# Shaping an antibody against the DRBM domain of Arabidopsis thaliana double-stranded RNA-binding protein 4

Target: AYKNLLQEIAQKESSLLPFYATATSGPSHAPTFTSTVEFAGKVFSGEEAKTKKLAEMSAAKVAFMSIKN

Starting antibody Fv: VH: QVQLVQSGAEVKKPGSSVKVSCKASGYTFTDYIIHWVRQAPGQGLEWIGVIDPGTGDTAYNQKFKGRATITADKSTSTAYMELSSLRSEDTAVYYCARIPIPFFGDQGGLDVWGQGTLVTVSS VL: QIQLTQSPSSLSASVGDRVTITCSASSSDLPVYWYQQKPGKAPKAWIYKTSNLFSGVPSRFSGSGSGTDYTLTISSLQPEDFATYYCQQNYFSRLTFGGGTKVEIK

A model of the two together, with the target as the first chain:
């Protein structure tokens, strides 16, 4: 949802697609993931999540809510 | 050790095209995006466009869309900018410069620039 | 389209002077980047994210600002600081540069 919303905004602006980066932490049997997204000239960090996909969605949510204002 | 080395100066006639190369060394080419910026004599900096070398994704300044084509060759760690239908006002020094993708650096900004390529357009 | 307006376009100052360059943005609260350029050379990264100095930049330089108004300040101008300074913002992968401020010796 939020990743698709950011992608649609980037396409409307004829911009590069949003850049996601994910860091892994914690033990290998129970890793956690934190992602950032570069969007609209800013970098947004999401909350820790149990999967890379959820971490990216969290970063996208932070970014979307920030630019909505 | 980190550097962007550009191709040499060019003298062109109006209506022709120029292709400037930008060879990266000392870092992982796909960890950075490459911007192209030009500077006419005595003038300021003007953004042309950008490429993500890892995906080939590009974006352009509307002023140059249709005339500028930016590409990258991962096998040679080289980015290219081609400008067609040249006019005298295209006379400028053309620069490539890199910005880290966020995972590989959080400073932002154009931290390494090529030395510049003078393109002179005259009849 | 983002616009960045730098002022002044040029200034003359003496060694030891405090110098302030301004950059006014049409978009609010985007980070500003600053570059130093000497004649015949490529620009150098100088300040990132409004207020952070790149490695090797002397501590007499500072950056500040918020909203639409940003500054680069040199607390005590040195001979090697005579150059043109550009501000820059990134918005949707597009870079916009200010028009430049040429700092010259008086």
């Amino acid at each position: 949802a939020y990743k698709n919303l950011l992608q649609e905004i980037a396409q409307k602006e004829s911009s590069l697609l949003p850049f996601y980066a994910t860091a892994t932490s914690g033990p290998s049997h129970a890793p956690t993931f934190t992602s950032t997204v570069e969007f609209a000239g800013k970098v947004f960090s999401g909350e820790e999540a149990k999967t890379k996909k959820l971490a990216e969605m969290s970063a996208a949510k932070v970014a979307f809510m920030s630019i909505k204002n | 050790q980190v550097q962007l080395v550009q191709s040499g100066a060019e003298v062109k006639k109006p209506g022709s095209s120029v292709k400037v190369s930008c060879k990266a060394s000392g870092y992982t080419f796909t960890d950075y995006i490459i911007h192209w910026v030009r500077q006419a004599p005595g003038q300021g900096l003007e953004w042309i466009g950008v490429i993500d070398p890892g995906t080939g994704d590009t974006a352009y300044n509307q002023k140059f869309k249709g005339r500028a084509t930016i590409t990258a060759d991962k096998s040679t760690s080289t980015a290219y900018m081609e400008l067609s239908s040249l006019r005298s006002e295209d006379t400028a020094v053309y620069y490539c410069a890199r910005i880290p993708i966020p995972f590989f650096g959080d400073q932002g900004g154009l931290d390494v620039w090529g030395q510049g390529t003078l393109v002179t357009v005259s009849s | 389209q983002i616009q960045l307006t730098q002022s002044p376009s040029s200034l003359s100052a003496s060694v030891g002077d405090r110098v302030t360059i301004t950059c006014s943005a049409s978009s609010s609260d985007l980070p500003v980047y600053w570059y130093q350029q000497k004649p015949g050379k490529a620009p150098k990264a100088w300040i990132y994210k409004t207020s952070n100095l790149f490695s090797g930049v002397p501590s007499r330089f500072s950056g500040s600002g918020s909203g639409t108004d940003y500054t680069l300040t040199i607390s005590s101008l040195q001979p090697e600081d005579f150059a043109t300074y550009y501000c820059q913002q990134n918005y949707f992968s597009r870079l916009t540069f200010g028009g430049g401020t040429k700092v010259e010796i008086k």

All structures and binding outcomes here are computed predictions, not measurements.

## The heavy-chain loops around Leu17, Phe19 and Ala21

The first step puts arginine in place of H:Pro102 and tyrosine in place of H:Phe103 (H: and L: mark the sequentially numbered heavy and light chains; target residues have no prefix). Predicted binding is on par with the reference, the best design so far, which stays unchanged. The proline's packing against Phe19 and Glu38 disappears, and both new side chains only graze the target, so the old contacts seem dispensable.

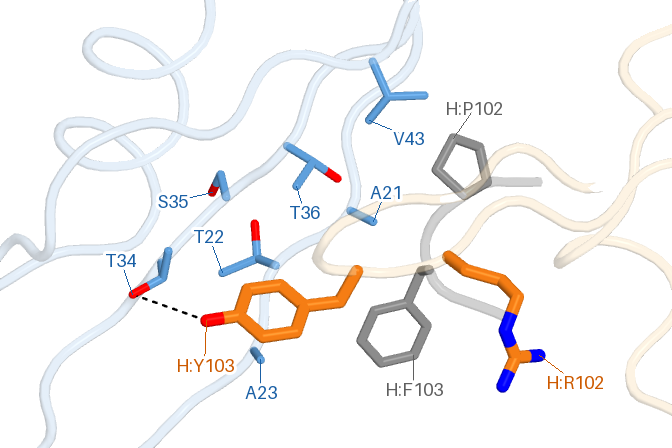
Arginine in place of H:Pro102 and tyrosine in place of H:Phe103 near Ala21 and Thr36, with old side chains gray, new ones orange and target residues blue. Each close-up shows one of several predicted models, with close polar atoms joined by dashes; the discussion ignores those that don't recur across predictions.

With glutamate in place of H:Asp57 and threonine in place of L:Asn90, the complex is expected to form about as readily, and neither mutation is kept. The longer acid rests against Leu17 without the aspartate's hydrogen bond to its backbone, and the threonine only brushes Gly41. New packing by H:Phe104 against Ala21 and Ser35 may compensate.

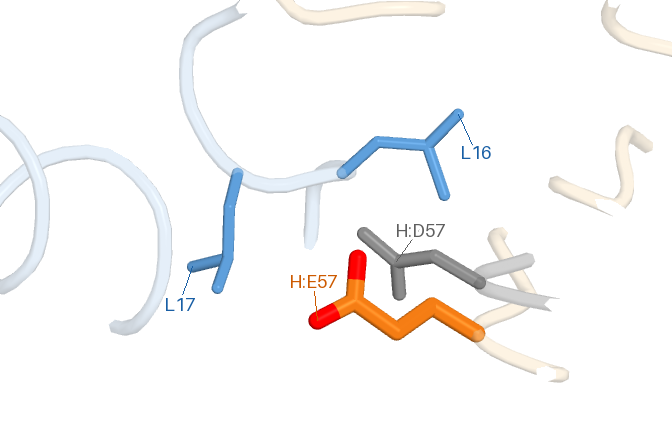
Glutamate in place of H:Asp57, beside Leu16 and Leu17.

Arginine in place of H:Asp52, with tyrosine in place of H:Phe104, yields a binder predicted to grip more firmly, and it becomes the reference. The aspartate merely lies against Phe19, whereas the arginine also reaches Leu16, hydrogen-bonds to the Leu17 backbone and forms a salt bridge with Glu38. Neither residue at H:104 makes a steady contact, so a long, positive side chain facing a target acid is the likelier cause.

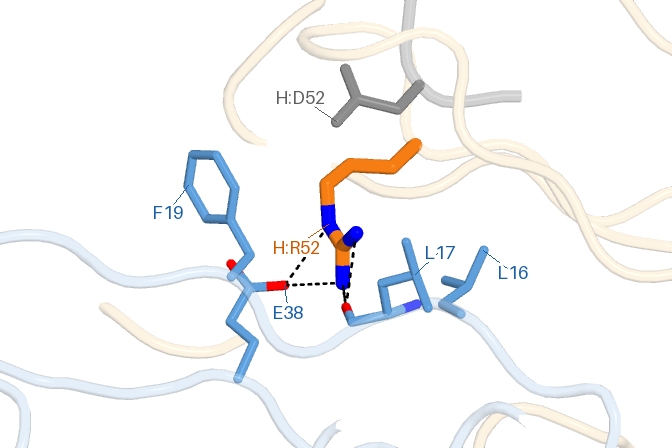
Arginine in place of H:Asp52, among Leu16, Leu17, Phe19 and Glu38.

For the variant with aspartate in place of H:Arg52 and glycine in place of H:Ile101, the modelled interface binds far worse. No reliable pose emerges, so contacts cannot explain the result. Losing the Glu38 salt bridge is a plausible cost, and the glycine may also loosen CDR-H3.

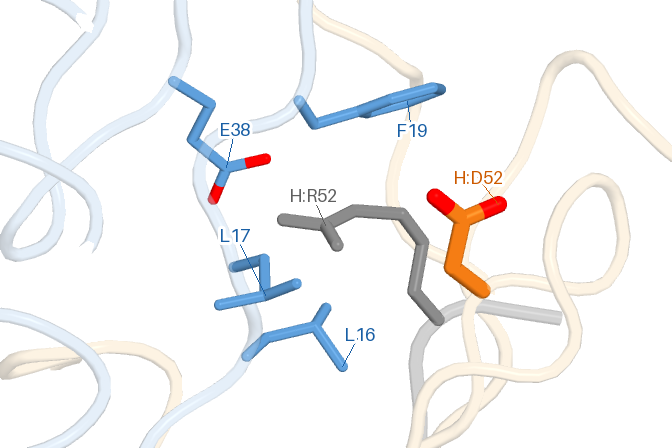
Aspartate in place of H:Arg52, with Leu16, Leu17, Phe19 and Glu38.

## The strands at Phe19 and Lys42 to Ser45

Given aspartate in place of H:Pro100 and proline in place of H:Gln107, predicted binding rises, and both mutations join the reference. Neither old residue has a steady contact, and of the new ones only the proline skims Gly41. However, H:Asp106 gains a salt bridge with Lys42, even as H:Arg52 lets go of Leu16 and Leu17. Proline restricts the backbone, so relocating it may reshape the loop to present that acid.

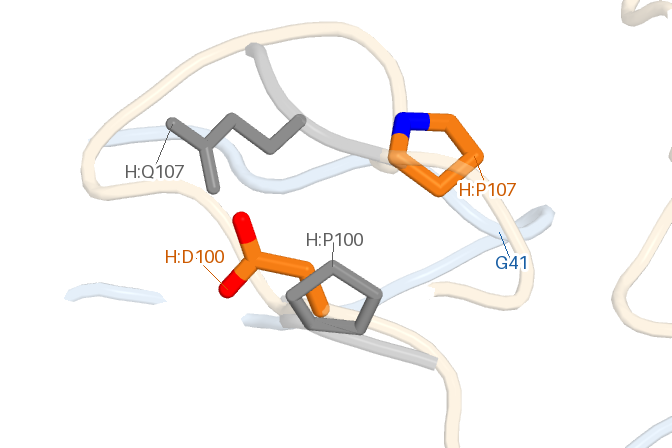
Proline in place of H:Gln107 and aspartate in place of H:Pro100, shown with Gly41 and the old binder overlaid on the new pose.

The variant with valine in place of H:Pro102 and glutamine in place of H:Asp106 is expected to lose affinity. Neutral glutamine gives up the Lys42 salt bridge, valine loses a faint touch on Val43, and the backbone hydrogen bond from H:Gly105 to Val43 goes too. Both charge and loop shape may contribute.

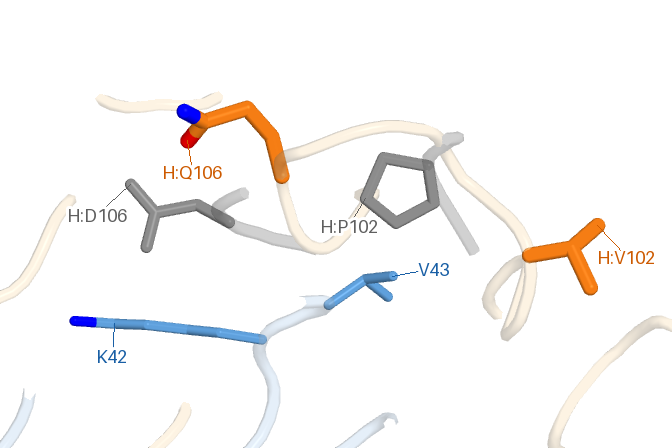
Glutamine in place of H:Asp106 and valine in place of H:Pro102, near Lys42 and Val43.

The next step puts isoleucine in place of H:Gly54 and leucine in place of H:Ile101. The binder is predicted to be slightly tighter and becomes the reference. Isoleucine offers the Phe19 ring a hydrophobic surface that glycine lacks. The leucine, like its predecessor, makes only glancing contact, while H:Tyr104 gains packing against Ser45.

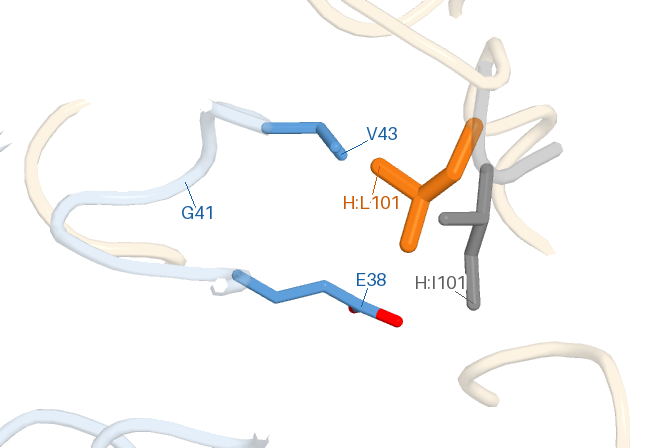
Leucine in place of H:Ile101, near Glu38, Gly41 and Val43.

If the binder takes glycine in place of both H:Ile54 and H:Tyr104, the complex is predicted to form slightly less readily. The isoleucine's contact with Phe19 and the tyrosine's with Phe44 and Ser45 vanish. Rearrangement may soften the loss: H:Gly104 takes over the backbone bond to Val43, and H:Phe103 settles against Val43 and Ser45.

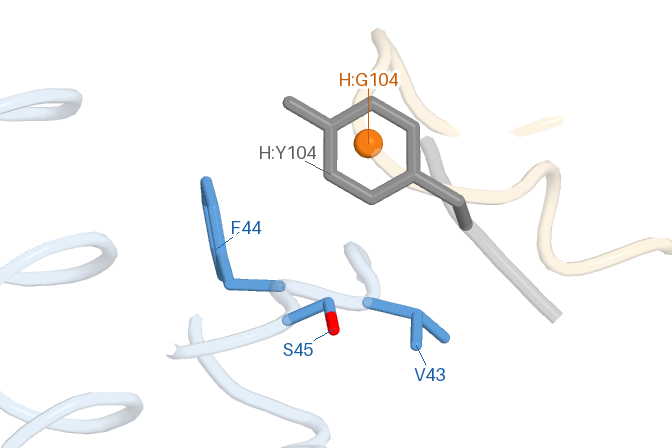
Glycine in place of H:Tyr104, beside Val43, Phe44 and Ser45.

Leucine in place of H:Ile54, with tyrosine in place of H:Gly105, yields a far weaker predicted grip. Leucine still meets Phe19, which casts suspicion on the tyrosine. It finds no steady contact, while H:Tyr104 leaves Ser45 and inherits the Val43 backbone bond. A bulky ring may distort this stretch of loop, though the pair cannot be separated.

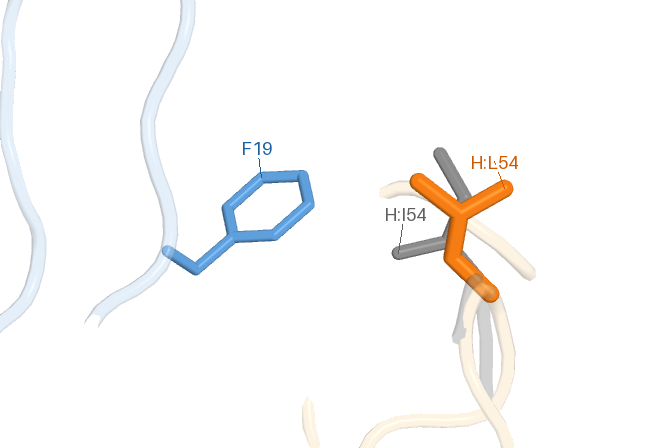
Leucine in place of H:Ile54, beside Phe19.

For the variant with phenylalanine in place of H:Tyr104 and glutamine in place of H:Pro107, the interface is computed to bind worse. The ring, now without its hydroxyl, keeps Ser45 but no longer packs against Phe44. Glutamine grazes Gly41 just as proline does, so any cost there probably lies in loop flexibility.

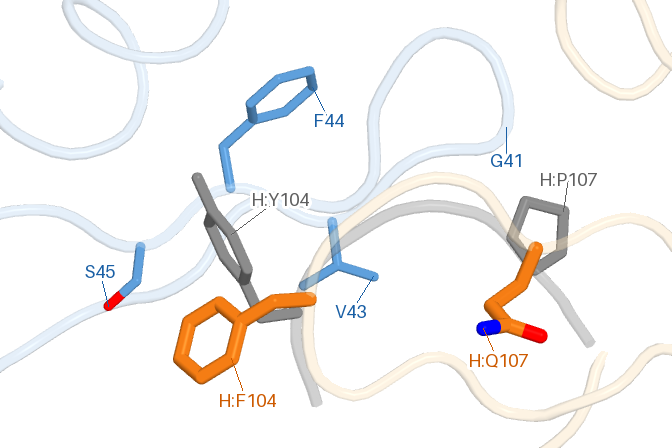
Phenylalanine in place of H:Tyr104 and glutamine in place of H:Pro107, near Gly41, Phe44 and Ser45.

## The helix end and the loop from Ser14 to Leu17

Given glutamate in place of H:Thr58 and isoleucine in place of L:Phe92, predicted binding drops sharply. Isoleucine retains Ile9, Glu13, Ser15 and Phe39 but misses Ala40, and may fill this patch less well than a flat ring. Glutamate, like threonine, hardly meets Leu16, yet its neighbor H:Asp57 loses hold of Leu16 and Leu17. Either mutation could be responsible.

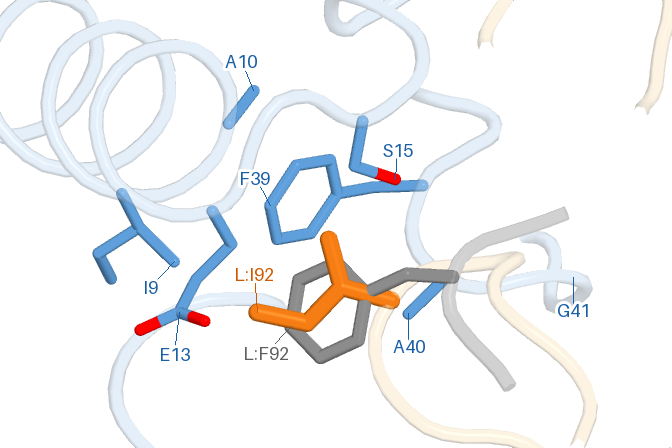
Isoleucine in place of L:Phe92, among Ile9, Glu13, Ser15, Phe39 and Ala40.

The variant with glycine in place of H:Asp57 and threonine in place of L:Arg94 is predicted to lose affinity. Both old residues hydrogen-bond to the target backbone, at Leu17 and Ser14 respectively, and the shorter replacements lose those bonds along with their packing. Since the earlier glutamate variant tolerates losing the Leu17 bond, that bond alone is an unlikely explanation.

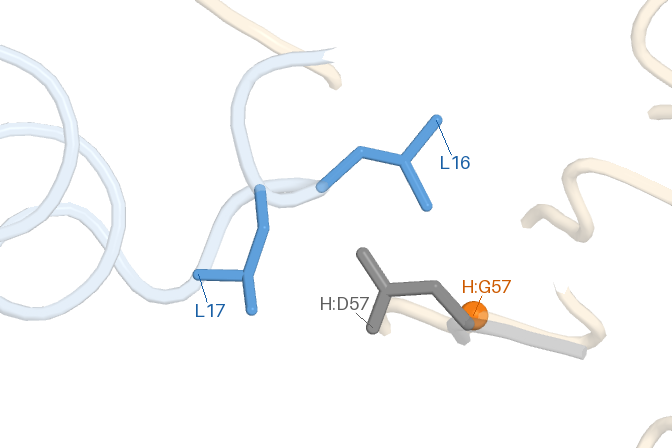
Glycine in place of H:Asp57, beside Leu16 and Leu17.

## The Val43 strand edge and the Ser15–Leu16 surface

With proline in place of H:Tyr104 and aspartate in place of H:Gly105, predicted binding is on par with the reference, which is retained. Proline packs against Thr36 and Val43 instead of Phe44 and Ser45, and aspartate lacks the glycine's backbone bond. Closer packing of H:Leu101 against Glu38, Lys42 and Val43 may make up the difference.

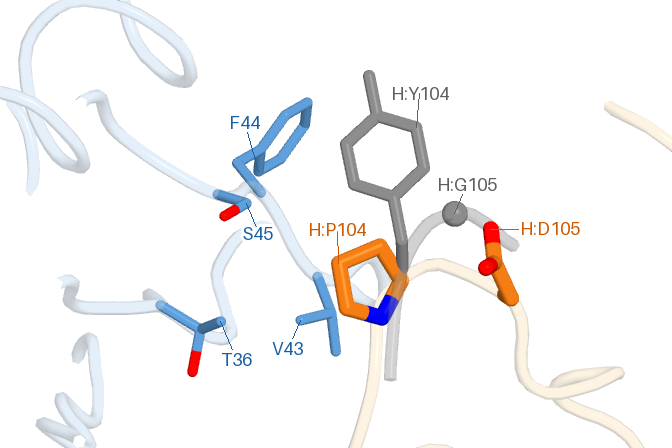
Proline in place of H:Tyr104 and aspartate in place of H:Gly105, near Thr36, Val43, Phe44 and Ser45.

If the binder takes tyrosine in place of H:Ala59 and valine in place of H:Pro102, the complex is expected to form far less readily. Tyrosine keeps the alanine's Ser15 contact and bonds to the Ser14 backbone, but L:Arg94 loses its own bond there, suggesting competition. Valine again has no steady contact and may share the blame.

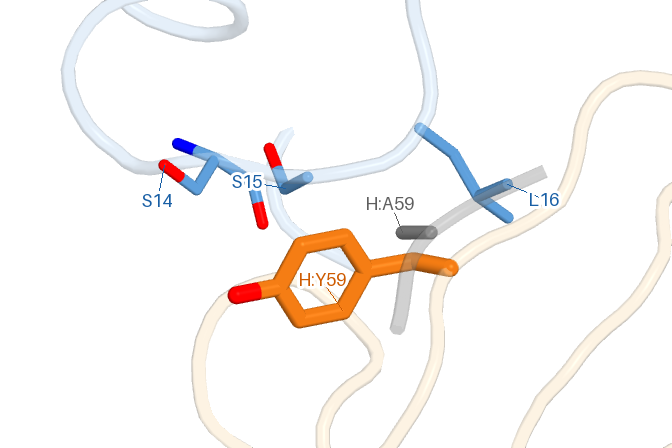
Tyrosine in place of H:Ala59, beside Ser14, Ser15 and Leu16.

Tyrosine in place of H:Ile54, with lysine in place of H:Gly105, yields a binder predicted to grip about as firmly, so the reference stands. Tyrosine preserves the Phe19 packing and lysine the Val43 backbone bond, although H:Tyr104 slips off Ser45. Glycine therefore appears not to be essential at H:105.

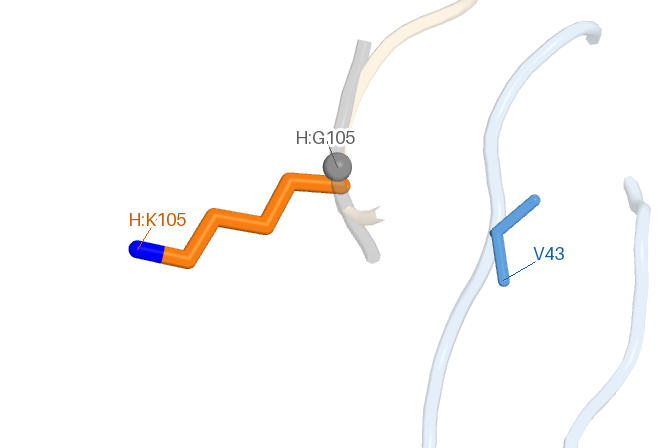
Lysine in place of H:Gly105, beside Val43.

For the variant with tyrosine in place of H:Val50 and methionine in place of H:Gly105, the modelled interface binds far worse. The old residues pack against Leu16 and bond to Val43 respectively, but the variant has no dependable pose to compare. Because the similarly long lysine is tolerated at H:105, crowding by tyrosine near Leu16 is the more plausible guess.

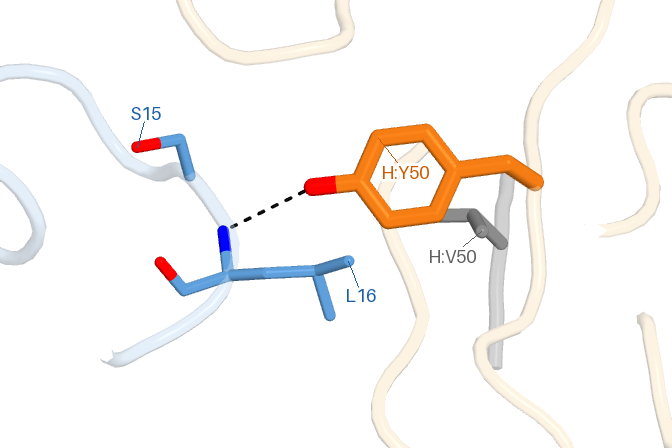
Tyrosine in place of H:Val50, with Ser15 and Leu16.

## The whole interface

The best design carries H:Arg52, H:Ile54, H:Asp100, H:Leu101, H:Tyr104 and H:Pro107, with the light chain unchanged. It is predicted to bind far better than the start, with moderate confidence in the modelled interface.

Final design: VH: QVQLVQSGAEVKKPGSSVKVSCKASGYTFTDYIIHWVRQAPGQGLEWIGVIRPITGDTAYNQKFKGRATITADKSTSTAYMELSSLRSEDTAVYYCARIDLPFYGDPGGLDVWGQGTLVTVSS VL: QIQLTQSPSSLSASVGDRVTITCSASSSDLPVYWYQQKPGKAPKAWIYKTSNLFSGVPSRFSGSGSGTDYTLTISSLQPEDFATYYCQQNYFSRLTFGGGTKVEIK

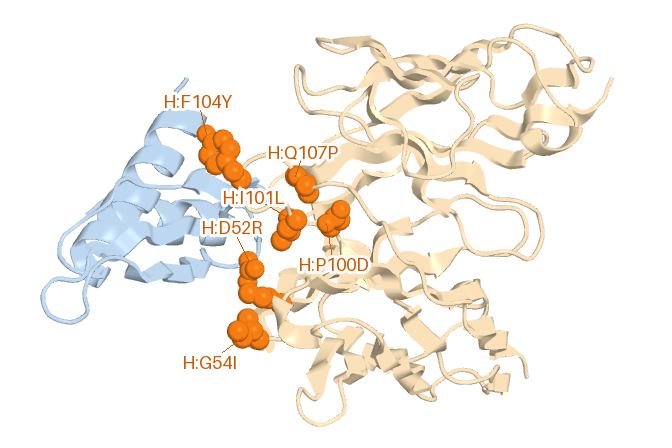
The final complex, with the target pale blue, the binder pale orange and side chains that differ from the start as orange spheres.

The predictions favor complementary charges along the target's strands: arginine at H:52 for Glu38, and aspartate at H:106 for Lys42, in a loop carrying H:Asp100 and H:Pro107. They also favor a hydrophobic side chain at H:54 against Phe19, and tyrosine at H:104 against Phe44 and Ser45, though that stretch accepts another arrangement. At the helix end and adjoining loop, they favor keeping the aromatic L:Phe92, the backbone-binding H:Asp57 and L:Arg94, and the small H:Val50 and H:Ala59.

The changes to avoid are removing either salt bridge, placing tyrosine at H:50, H:59 or H:105, and placing valine at H:102. Every mutation is tried with a partner, so each of these preferences remains an inference.